Engineer: The target is a nucleotidyltransferase domain-containing protein from Actinomycetes, possibly just one domain of it.

Target sequence: MDIFQAVRTLSLPPGQYVVFGSGPLAAHGIRETADVDLFVTTELYQSLKRAGWAEKTQVGGSSCLSIGVYEAYDTWRSGEHFLVPEELIAAAEMINGVPFAPLEYVLSWKKALGRPKDLVDVKLIERHHSCGE

Starting minibinder, 84 residues: QLRELVSGLSPEERRALFRALFAAYGGGLYSVYHRLRRGADPEELRERMLRLLRERSERAARAFERVWDRMARAAEEARRRRQQ

Predicted starting complex, target first:
């Protein structure tokens, strides 16, 4: 998918969200993604819920909002680390007008998740860093 | 909460701090705060974090130093309330 157009279609308020998961890989041309994962402020989370996004529980007990290819989280916990959207929004890289989590953070997050598909992405990111210098 | 901890930092300083924390530590400022709330030794954690941050960005390390006292006081106060 065109990750930039997919995010822009949502018309989300600036400063209240950041794209993470596989989206940053697509933004850097590392691979395509079939979905769009968002970290959003608590305020935006509640607005999306009121707008009809379905709330569901993920594996591991976290809640998220979902509609179509989109998922939105306002918090996440992995081991001893807390993911707080405001910190990631402050660290975001703007690519074609869309805020993305930095690849170095995505790398750390995918290592912590450790699913086979995440470890494949870890290798792709590491190769990208080696080749892009 | 987070706004209060970093209110004295410029946007550029916040960006440098959070990027370095995510890269070196795998978590943000709230992750450090949570460890303090759970009883991590403040002096040891401060020195470890500064070592990790300086390896990546002196600006990030200085920004961390500027927020440390406020964060450590908030964590200590929260710990005491839980122990009552």
């Amino acid at each position: 998918m065109d990750i930039f157009q997919a995010v822009r279609t949502l018309s989300l308020p600036p400063g209240q969200y950041v794209v993470f998961g596989s989206g940053p890989l697509a933004a850097h041309g590392i691979r395509e993604t079939a979905d769009v994962d968002l970290f959003v402020t608590t305020e935006l989370y509640q607005s999306l819920k009121r707008a009809g996004w379905a709330e569901k529980t993920q594996v591991g007990g976290s809640s998220c909002l979902s509609i179509g290819v989109y998922e939105a989280y306002d918090t996440w916990r992995s081991g001893e680390h807390f993911l707080v959207p405001e910190e990631l929004i402050a660290a975001a890289e703007m690519i074609n007008g869309v805020p993305f989590a930095p690849l170095e953070y995505v790398l750390s997050w995918k290592k912590a998740l450790g699913r086979p598909k995440d470890l494949v992405d870890v290798k792709l990111i590491e190769r990208h860093h080696s080749c892009g210098e | 909460q987070l706004r209060e901890l970093v209110s004295g930092l410029s946007p550029e300083e916040r960006r440098a701090l959070f990027r370095a924390l995510f890269a070196a530590y795998g978590g943000g400022l709230y992750s450090v705060y949570h460890r303090l709330r759970r009883g991590a030794d403040p002096e040891e954690l401060r020195e470890r974090m500064l070592r990790l941050l300086r390896e990546r960005s002196e600006r990030a390390a200085r920004a961390f130093e500027r927020v440390w006292d406020r964060m450590a006081r908030a964590a200590e106060e929260a710990r005491r309330r839980r122990q009552q």

What is the site like?

Analyst: It runs from the target's loop at H81 to V84 through a helix bearing E86, E87 and A91, and includes a patch around E104 and Y105. The binder meets it mainly with helices 2 and 3. All structures and binding outcomes here are computed, not measured.

Engineer: What does R19→Y in the binder's helix 2 do?

Analyst: Predicted affinity is lower. R19 hydrogen-bonds to the backbone of target A91 and rests against A91 and P102. The tyrosine candidate has no reliable placement, perhaps because a rigid ring cannot reproduce arginine's flexible reach.

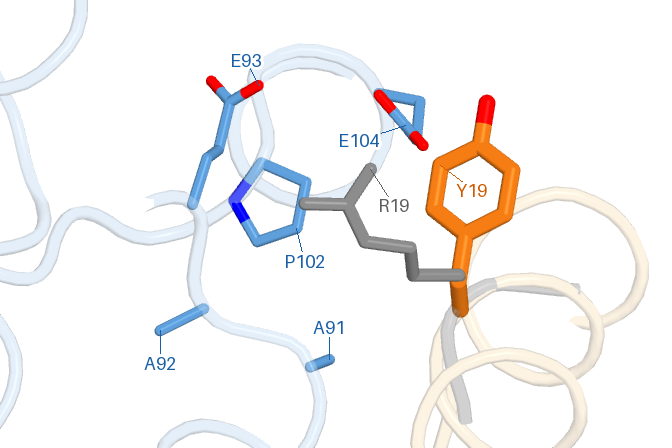
R19→Y is overlaid on the earlier pose near target A91 and P102, with the old side chain gray, the new one orange and target residues blue. These views use one predicted model apiece and draw its polar contacts as dashes; the discussion ignores those that don't recur across predictions.

Engineer: And R15→I + F18→R, on the same helix?

Analyst: The pair comes out behind in the prediction. Originally, R15 hydrogen-bonds to the target's A92 backbone, while F18 lies against target E87 and A90. The new pose is uncertain, and either replacement could be responsible.

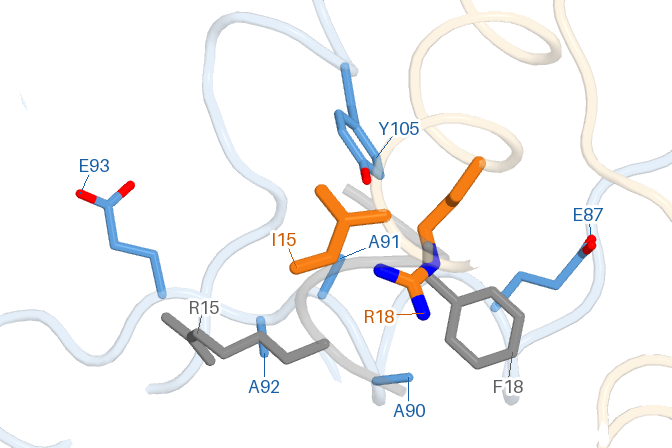
R15→I + F18→R is shown with target E87, A90 and A92.

Engineer: What about R19→M?

Analyst: Predicted binding is reduced, with no dependable pose. Methionine is long and flexible but cannot donate arginine's hydrogen bond to target A91, which suggests that shape alone is insufficient.

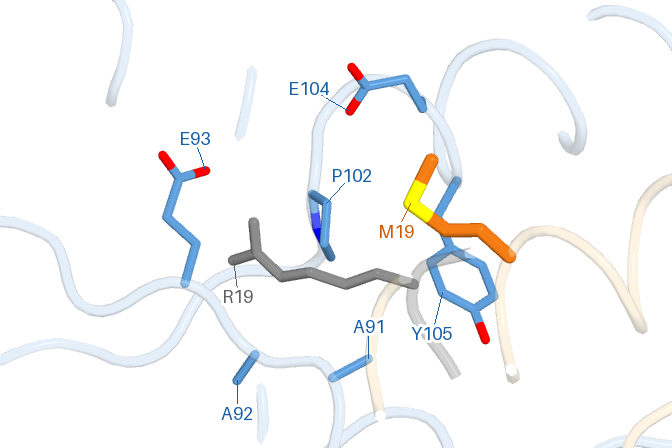
R19→M appears beside target A91, A92 and P102.

Engineer: How does L29→R in helix 3 fare?

Analyst: It is far inferior by the score and cannot be placed with confidence. L29 hydrogen-bonds to target E87 through its backbone, which arginine also has, so that contact doesn't explain the drop.

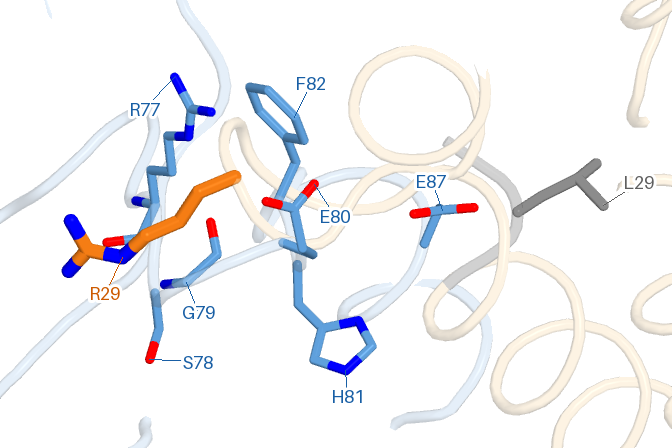
L29→R is overlaid on the earlier pose near target H81, F82 and E87.

Engineer: Take F18→N + S31→K, in helices 2 and 3.

Analyst: That is expected to be a much weaker binder, with no settled pose. Asparagine offers less surface than the ring that covers target E87 and A90. Lysine is much longer than S31, which touches target H81 and hydrogen-bonds to the F82 backbone. The two effects can't be separated here.

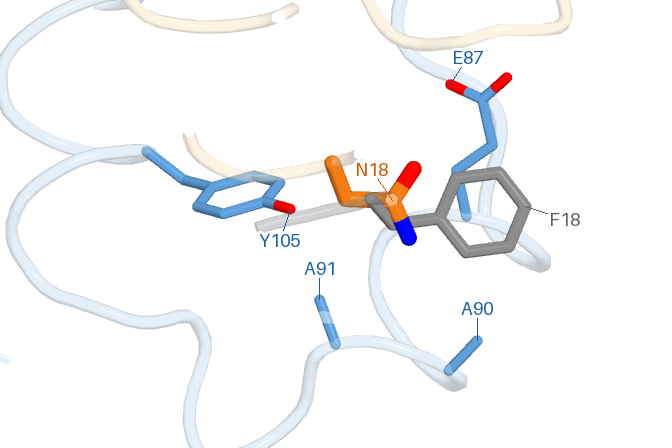
F18→N is shown with target E87, A90 and A91.

Engineer: What happens with L2→R + Y30→H, in helices 1 and 3?

Analyst: Predicted binding is improved, and this becomes the working design. L2 lies against target E86 and E87, whereas R2 meets V84. H30 keeps tyrosine's contact with target V84 and its backbone hydrogen bond to E87, and also touches F82. A positive charge may suit this acidic neighborhood, but neither replacement can take sole credit.

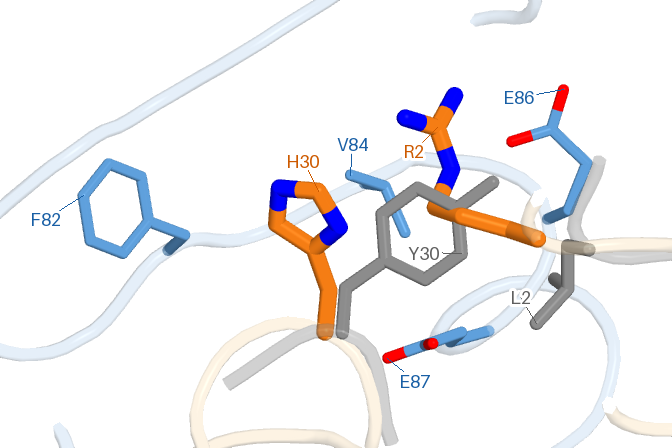
L2→R + Y30→H appears with target F82, V84, E86 and E87.

Engineer: And G28→T, in the loop between helices 2 and 3?

Analyst: Predicted affinity is much lower, and the pose is unresolved. G28 only grazes target F82 and E87. A branched side chain may crowd this turn or resist a backbone shape that glycine allows.

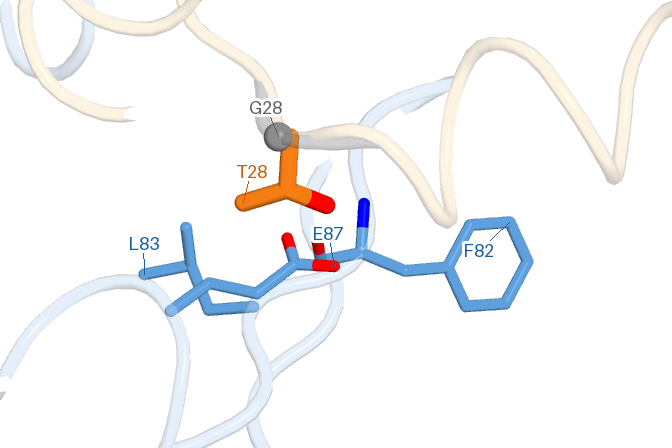
G28→T is overlaid on the earlier pose beside target F82, L83 and E87.

Engineer: What comes of A23→H in helix 2?

Analyst: It is inferior by the score. A23 sits against target E104, and the histidine candidate has no trustworthy placement. Its polar ring may be too bulky for that spot.

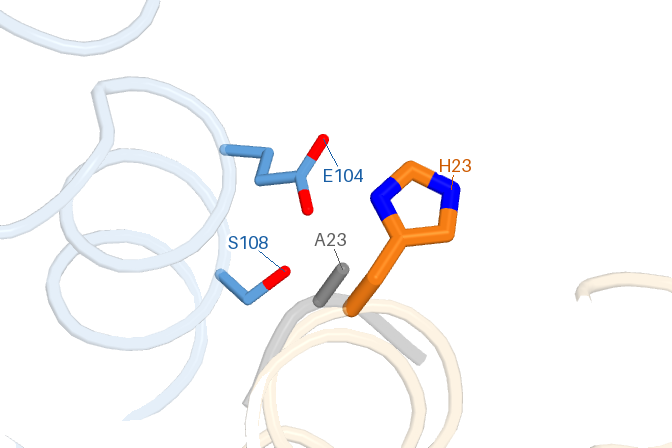
A23→H is shown near target E104 and S108.

Engineer: And next door, F22→A?

Analyst: It comes out far behind in the prediction, without a credible pose. F22 nestles among target E87, L88, A91 and Y105. A methyl group probably leaves that largely nonpolar space unfilled.

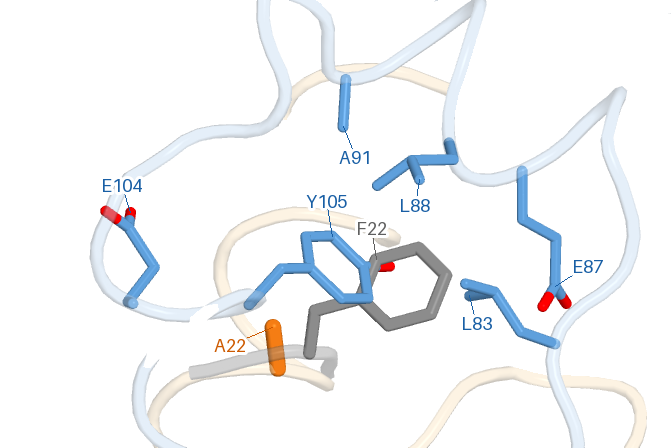
F22→A appears among target E87, L88, A91 and Y105.

Engineer: How about A23→V?

Analyst: Predicted affinity is much higher, so V23 joins the working design. Valine keeps the contact with target E104 and also reaches Y105. Binder Y25 and S31 regain their starting contacts with target H81, including Y25's backbone hydrogen bond. A compact nonpolar branch seems to fill space that alanine leaves open and histidine fits poorly.

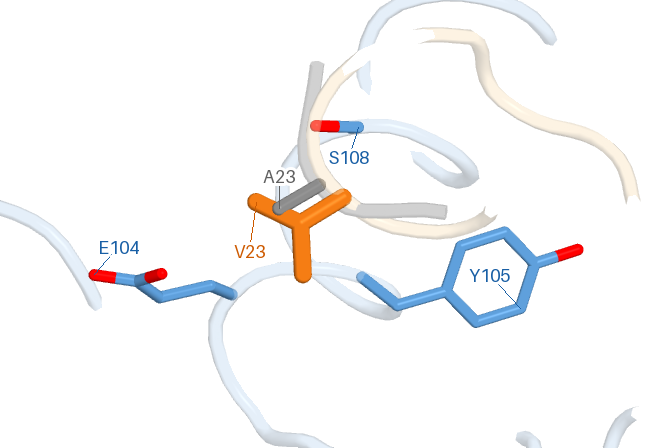
A23→V is shown with target E104, Y105 and S108.

Engineer: What does S31→K do alone?

Analyst: Predicted binding is greatly reduced. Serine rests against target H81, but lysine finds no lasting partner, and binder Y25 loses its hold on H81 too. A long, charged side chain apparently unsettles this end of the interface.

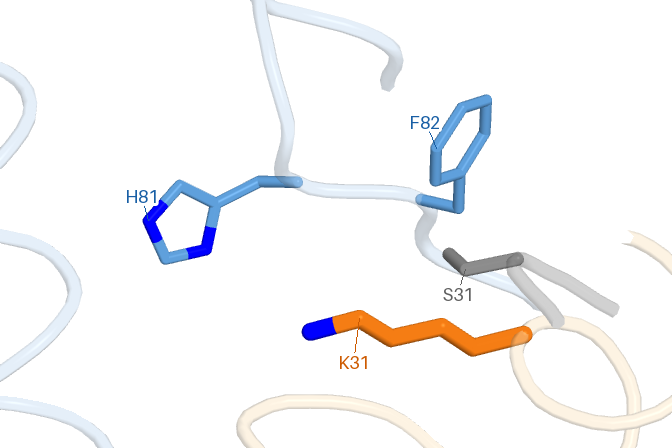
S31→K appears beside target H81 and F82.

Engineer: Consider R19→E + F22→I.

Analyst: That candidate is far inferior by the score, and its placement is unclear. In the working design, R19 donates hydrogen bonds to the backbones of target A91 and A92, which glutamate's side chain cannot do. Isoleucine lacks the broad ring that meets target L88 and Y105. Both losses may contribute.

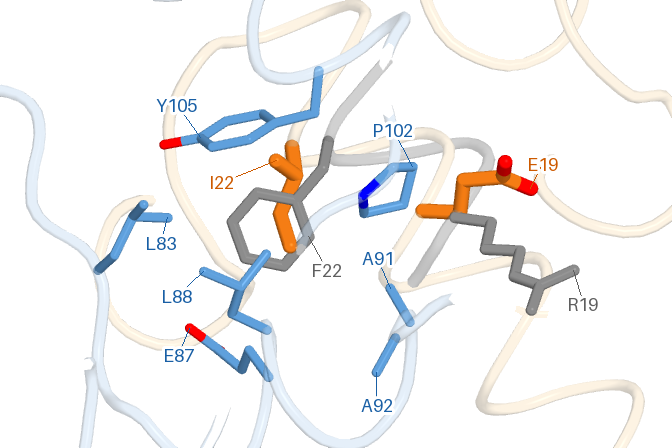
R19→E + F22→I is shown with target L88, A91, A92 and Y105.

Engineer: And F22→L + Y25→K, both in helix 2?

Analyst: Predicted affinity is far lower, with no convincing pose. Leucine keeps position 22 nonpolar but is smaller. Lysine could retain Y25's backbone hydrogen bond to target H81, but offers no ring to lie against it. Lost aromatic packing at either position is a plausible cause.

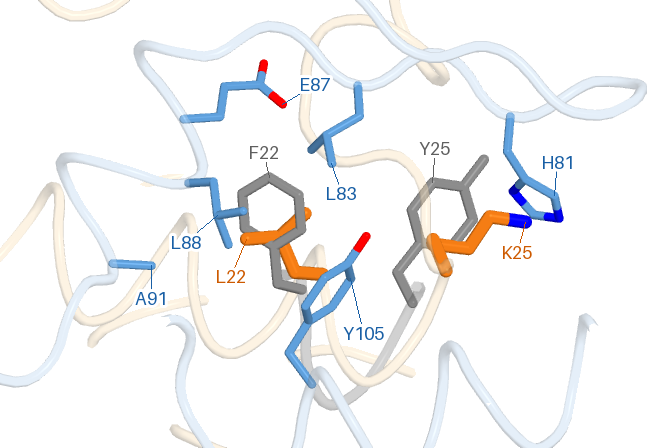
F22→L + Y25→K appears with target H81, L88 and Y105.

Engineer: In helix 1, what about R2→H?

Analyst: It is expected to be a weaker binder. R2 at this stage touches target V84 and forms a salt bridge with E86. Histidine instead contacts E86 and E87, hydrogen-bonding to the latter. Binder F22 picks up target L83, but Y25 and S31 let go of target H81. The new contacts apparently don't repay those lost.

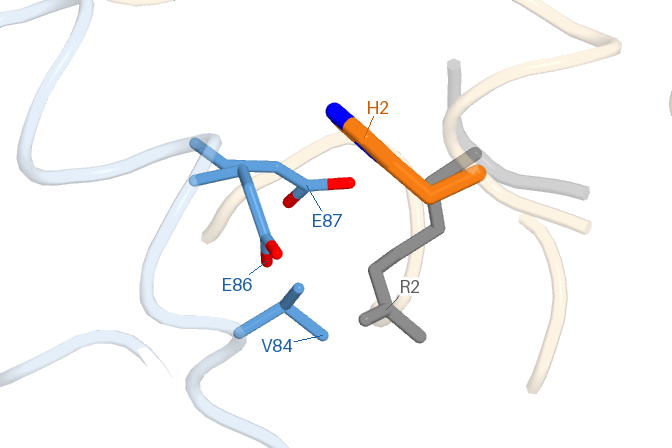
R2→H is shown near target V84, E86 and E87.

Engineer: And R2→I?

Analyst: This comes out behind in the prediction. Isoleucine leans on target E87 but cannot pair with E86's charge, although binder R35 gains a salt bridge to target E80. Together with histidine, which is mostly neutral, it suggests that a positive charge helps at position 2.

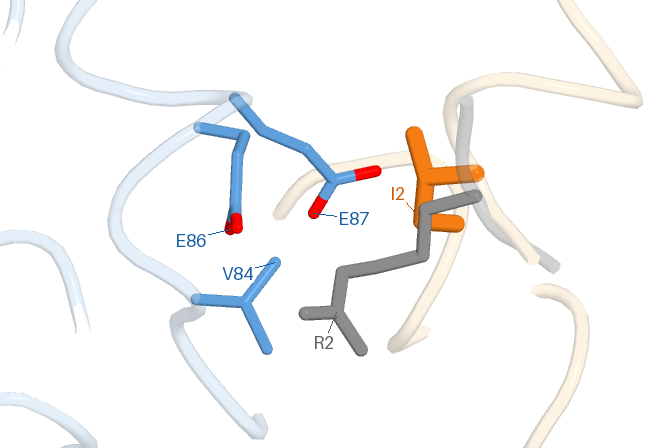
R2→I appears near target V84, E86 and E87.

Engineer: How does L29→A compare?

Analyst: Predicted binding is sharply reduced, and no clear pose emerges. Alanine, like arginine, could keep the backbone hydrogen bond to target E87. Since both fare badly, leucine's nonpolar bulk may help position the start of helix 3.

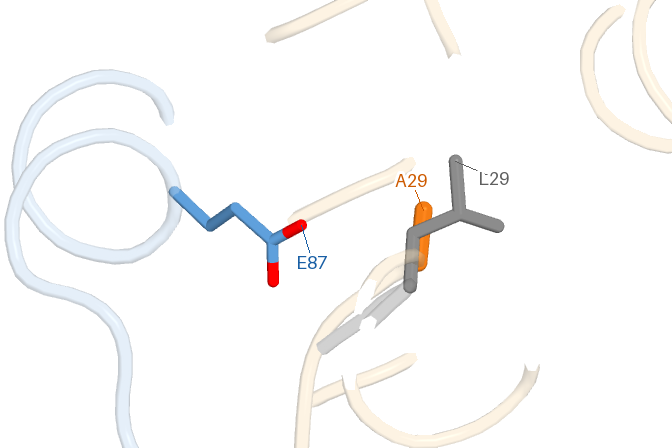
L29→A is shown with target E87.

Engineer: What about reverting with H30→Y?

Analyst: It is superior by the score, and the working design takes Y30 back. Both residues touch target F82 and V84 and bond to E87 through the backbone, so the contacts alone don't explain it. The larger ring may cover that nonpolar patch better. This also suggests that L2→R supplies the gain in the earlier pair.

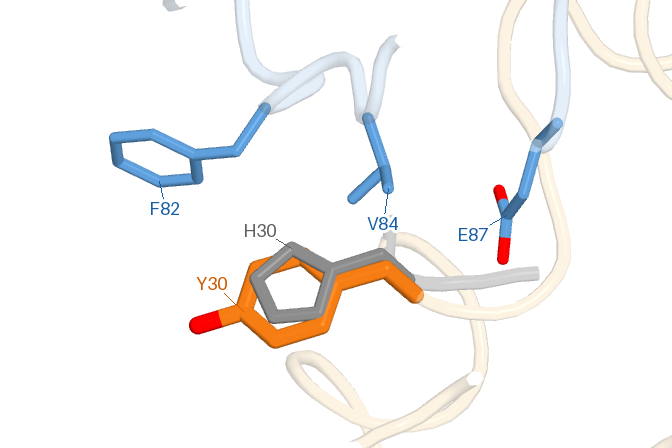
H30→Y appears with target F82, V84 and E87.

Engineer: And R2→H + G26→A, the latter in the loop after helix 2?

Analyst: That is expected to be a far weaker binder. R2 now lacks a persistent contact, whereas H2 hydrogen-bonds to target E87. G26 only brushes target H81, L83 and Y105, while A26 rests on H81 and makes a backbone hydrogen bond to it. However, the binder shifts. Its F18 trades target A90 for L88 and Y105, and its R19 swaps the bonds to target A91 and A92 for a salt bridge with E104. That rearrangement may outweigh the new contacts, though neither replacement is isolated as its cause.

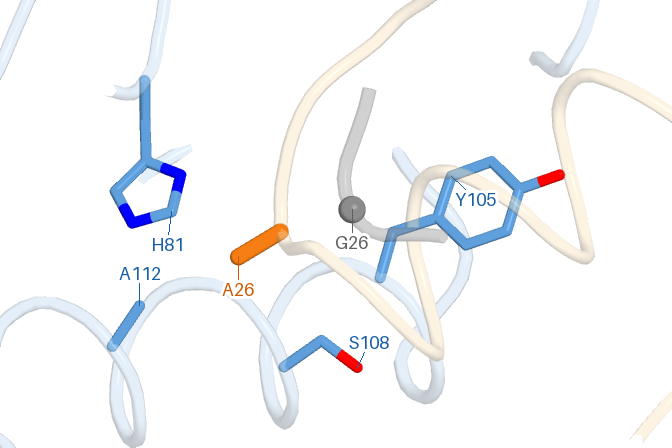
G26→A is shown near target H81, Y105 and S108.

Engineer: What does R15→S + Y30→H give?

Analyst: Predicted affinity is lower. R15 by now only skims target A90 and A92, and serine hydrogen-bonds to the A90 backbone. H30 retains target V84 and E87 but loses F82, while binder F22 gains target L83. The result fits the preference for Y30, leaving serine's own effect unknown.

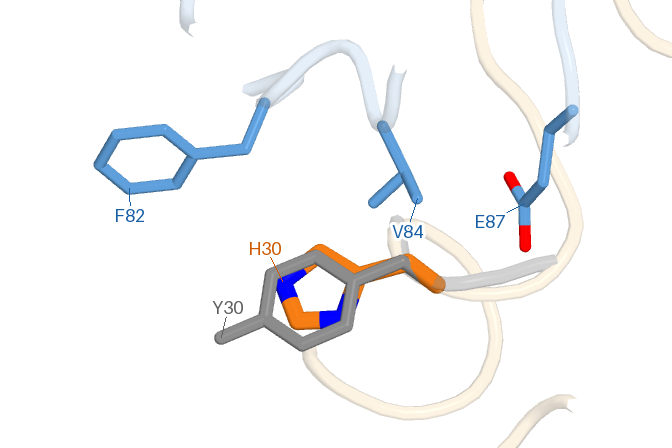
Y30→H appears beside target F82, V84 and E87.

Engineer: Which design is best overall?

Analyst: The one carrying L2→R + A23→V, with Y30 restored. Its predicted affinity is far higher than the starting design's, and its interface is modelled with confidence.

Final sequence: QRRELVSGLSPEERRALFRALFVAYGGGLYSVYHRLRRGADPEELRERMLRLLRERSERAARAFERVWDRMARAAEEARRRRQQ

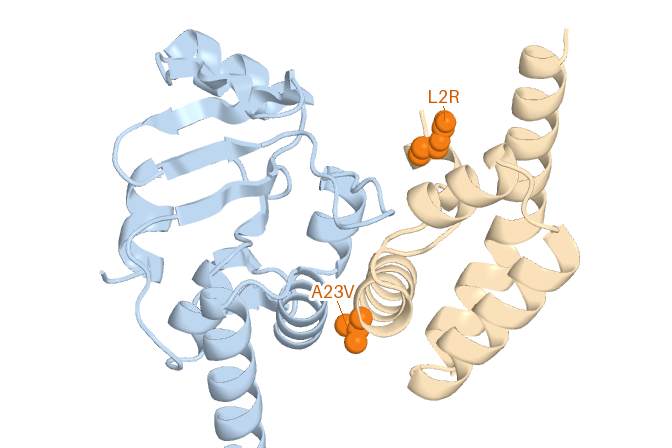
The final complex shows the target in pale blue and the binder in pale orange, with the L2→R and A23→V side chains as orange spheres.

Engineer: So what does this target want from a binder?

Analyst: The predictions favor a nonpolar face on helix 2, with aromatic F18 and F22 over the target's E87 to A91 stretch and compact V23 against target E104 and Y105. Beside them, R19 donates hydrogen bonds to the target's backbone at A91 and A92.

Along the target's loop, they favor Y25 and a small S31 at target H81, and tyrosine at binder position 30 over target F82 and V84. Binder L29 and Y30 hold target E87 through their backbones, yet leucine is preferred to arginine or alanine at 29. Arginines suit the acidic edges, where binder R3 and R56 pair with target E86 and E104, although neither is varied. Arginine is also favored at position 2, despite having no steady contact in the final model.

The predictions argue against shrinking F22, replacing R19 or L29, or putting histidine at 23 or lysine at 31. They also favor keeping the binder's loop glycines, with clearer evidence for G28 than for G26.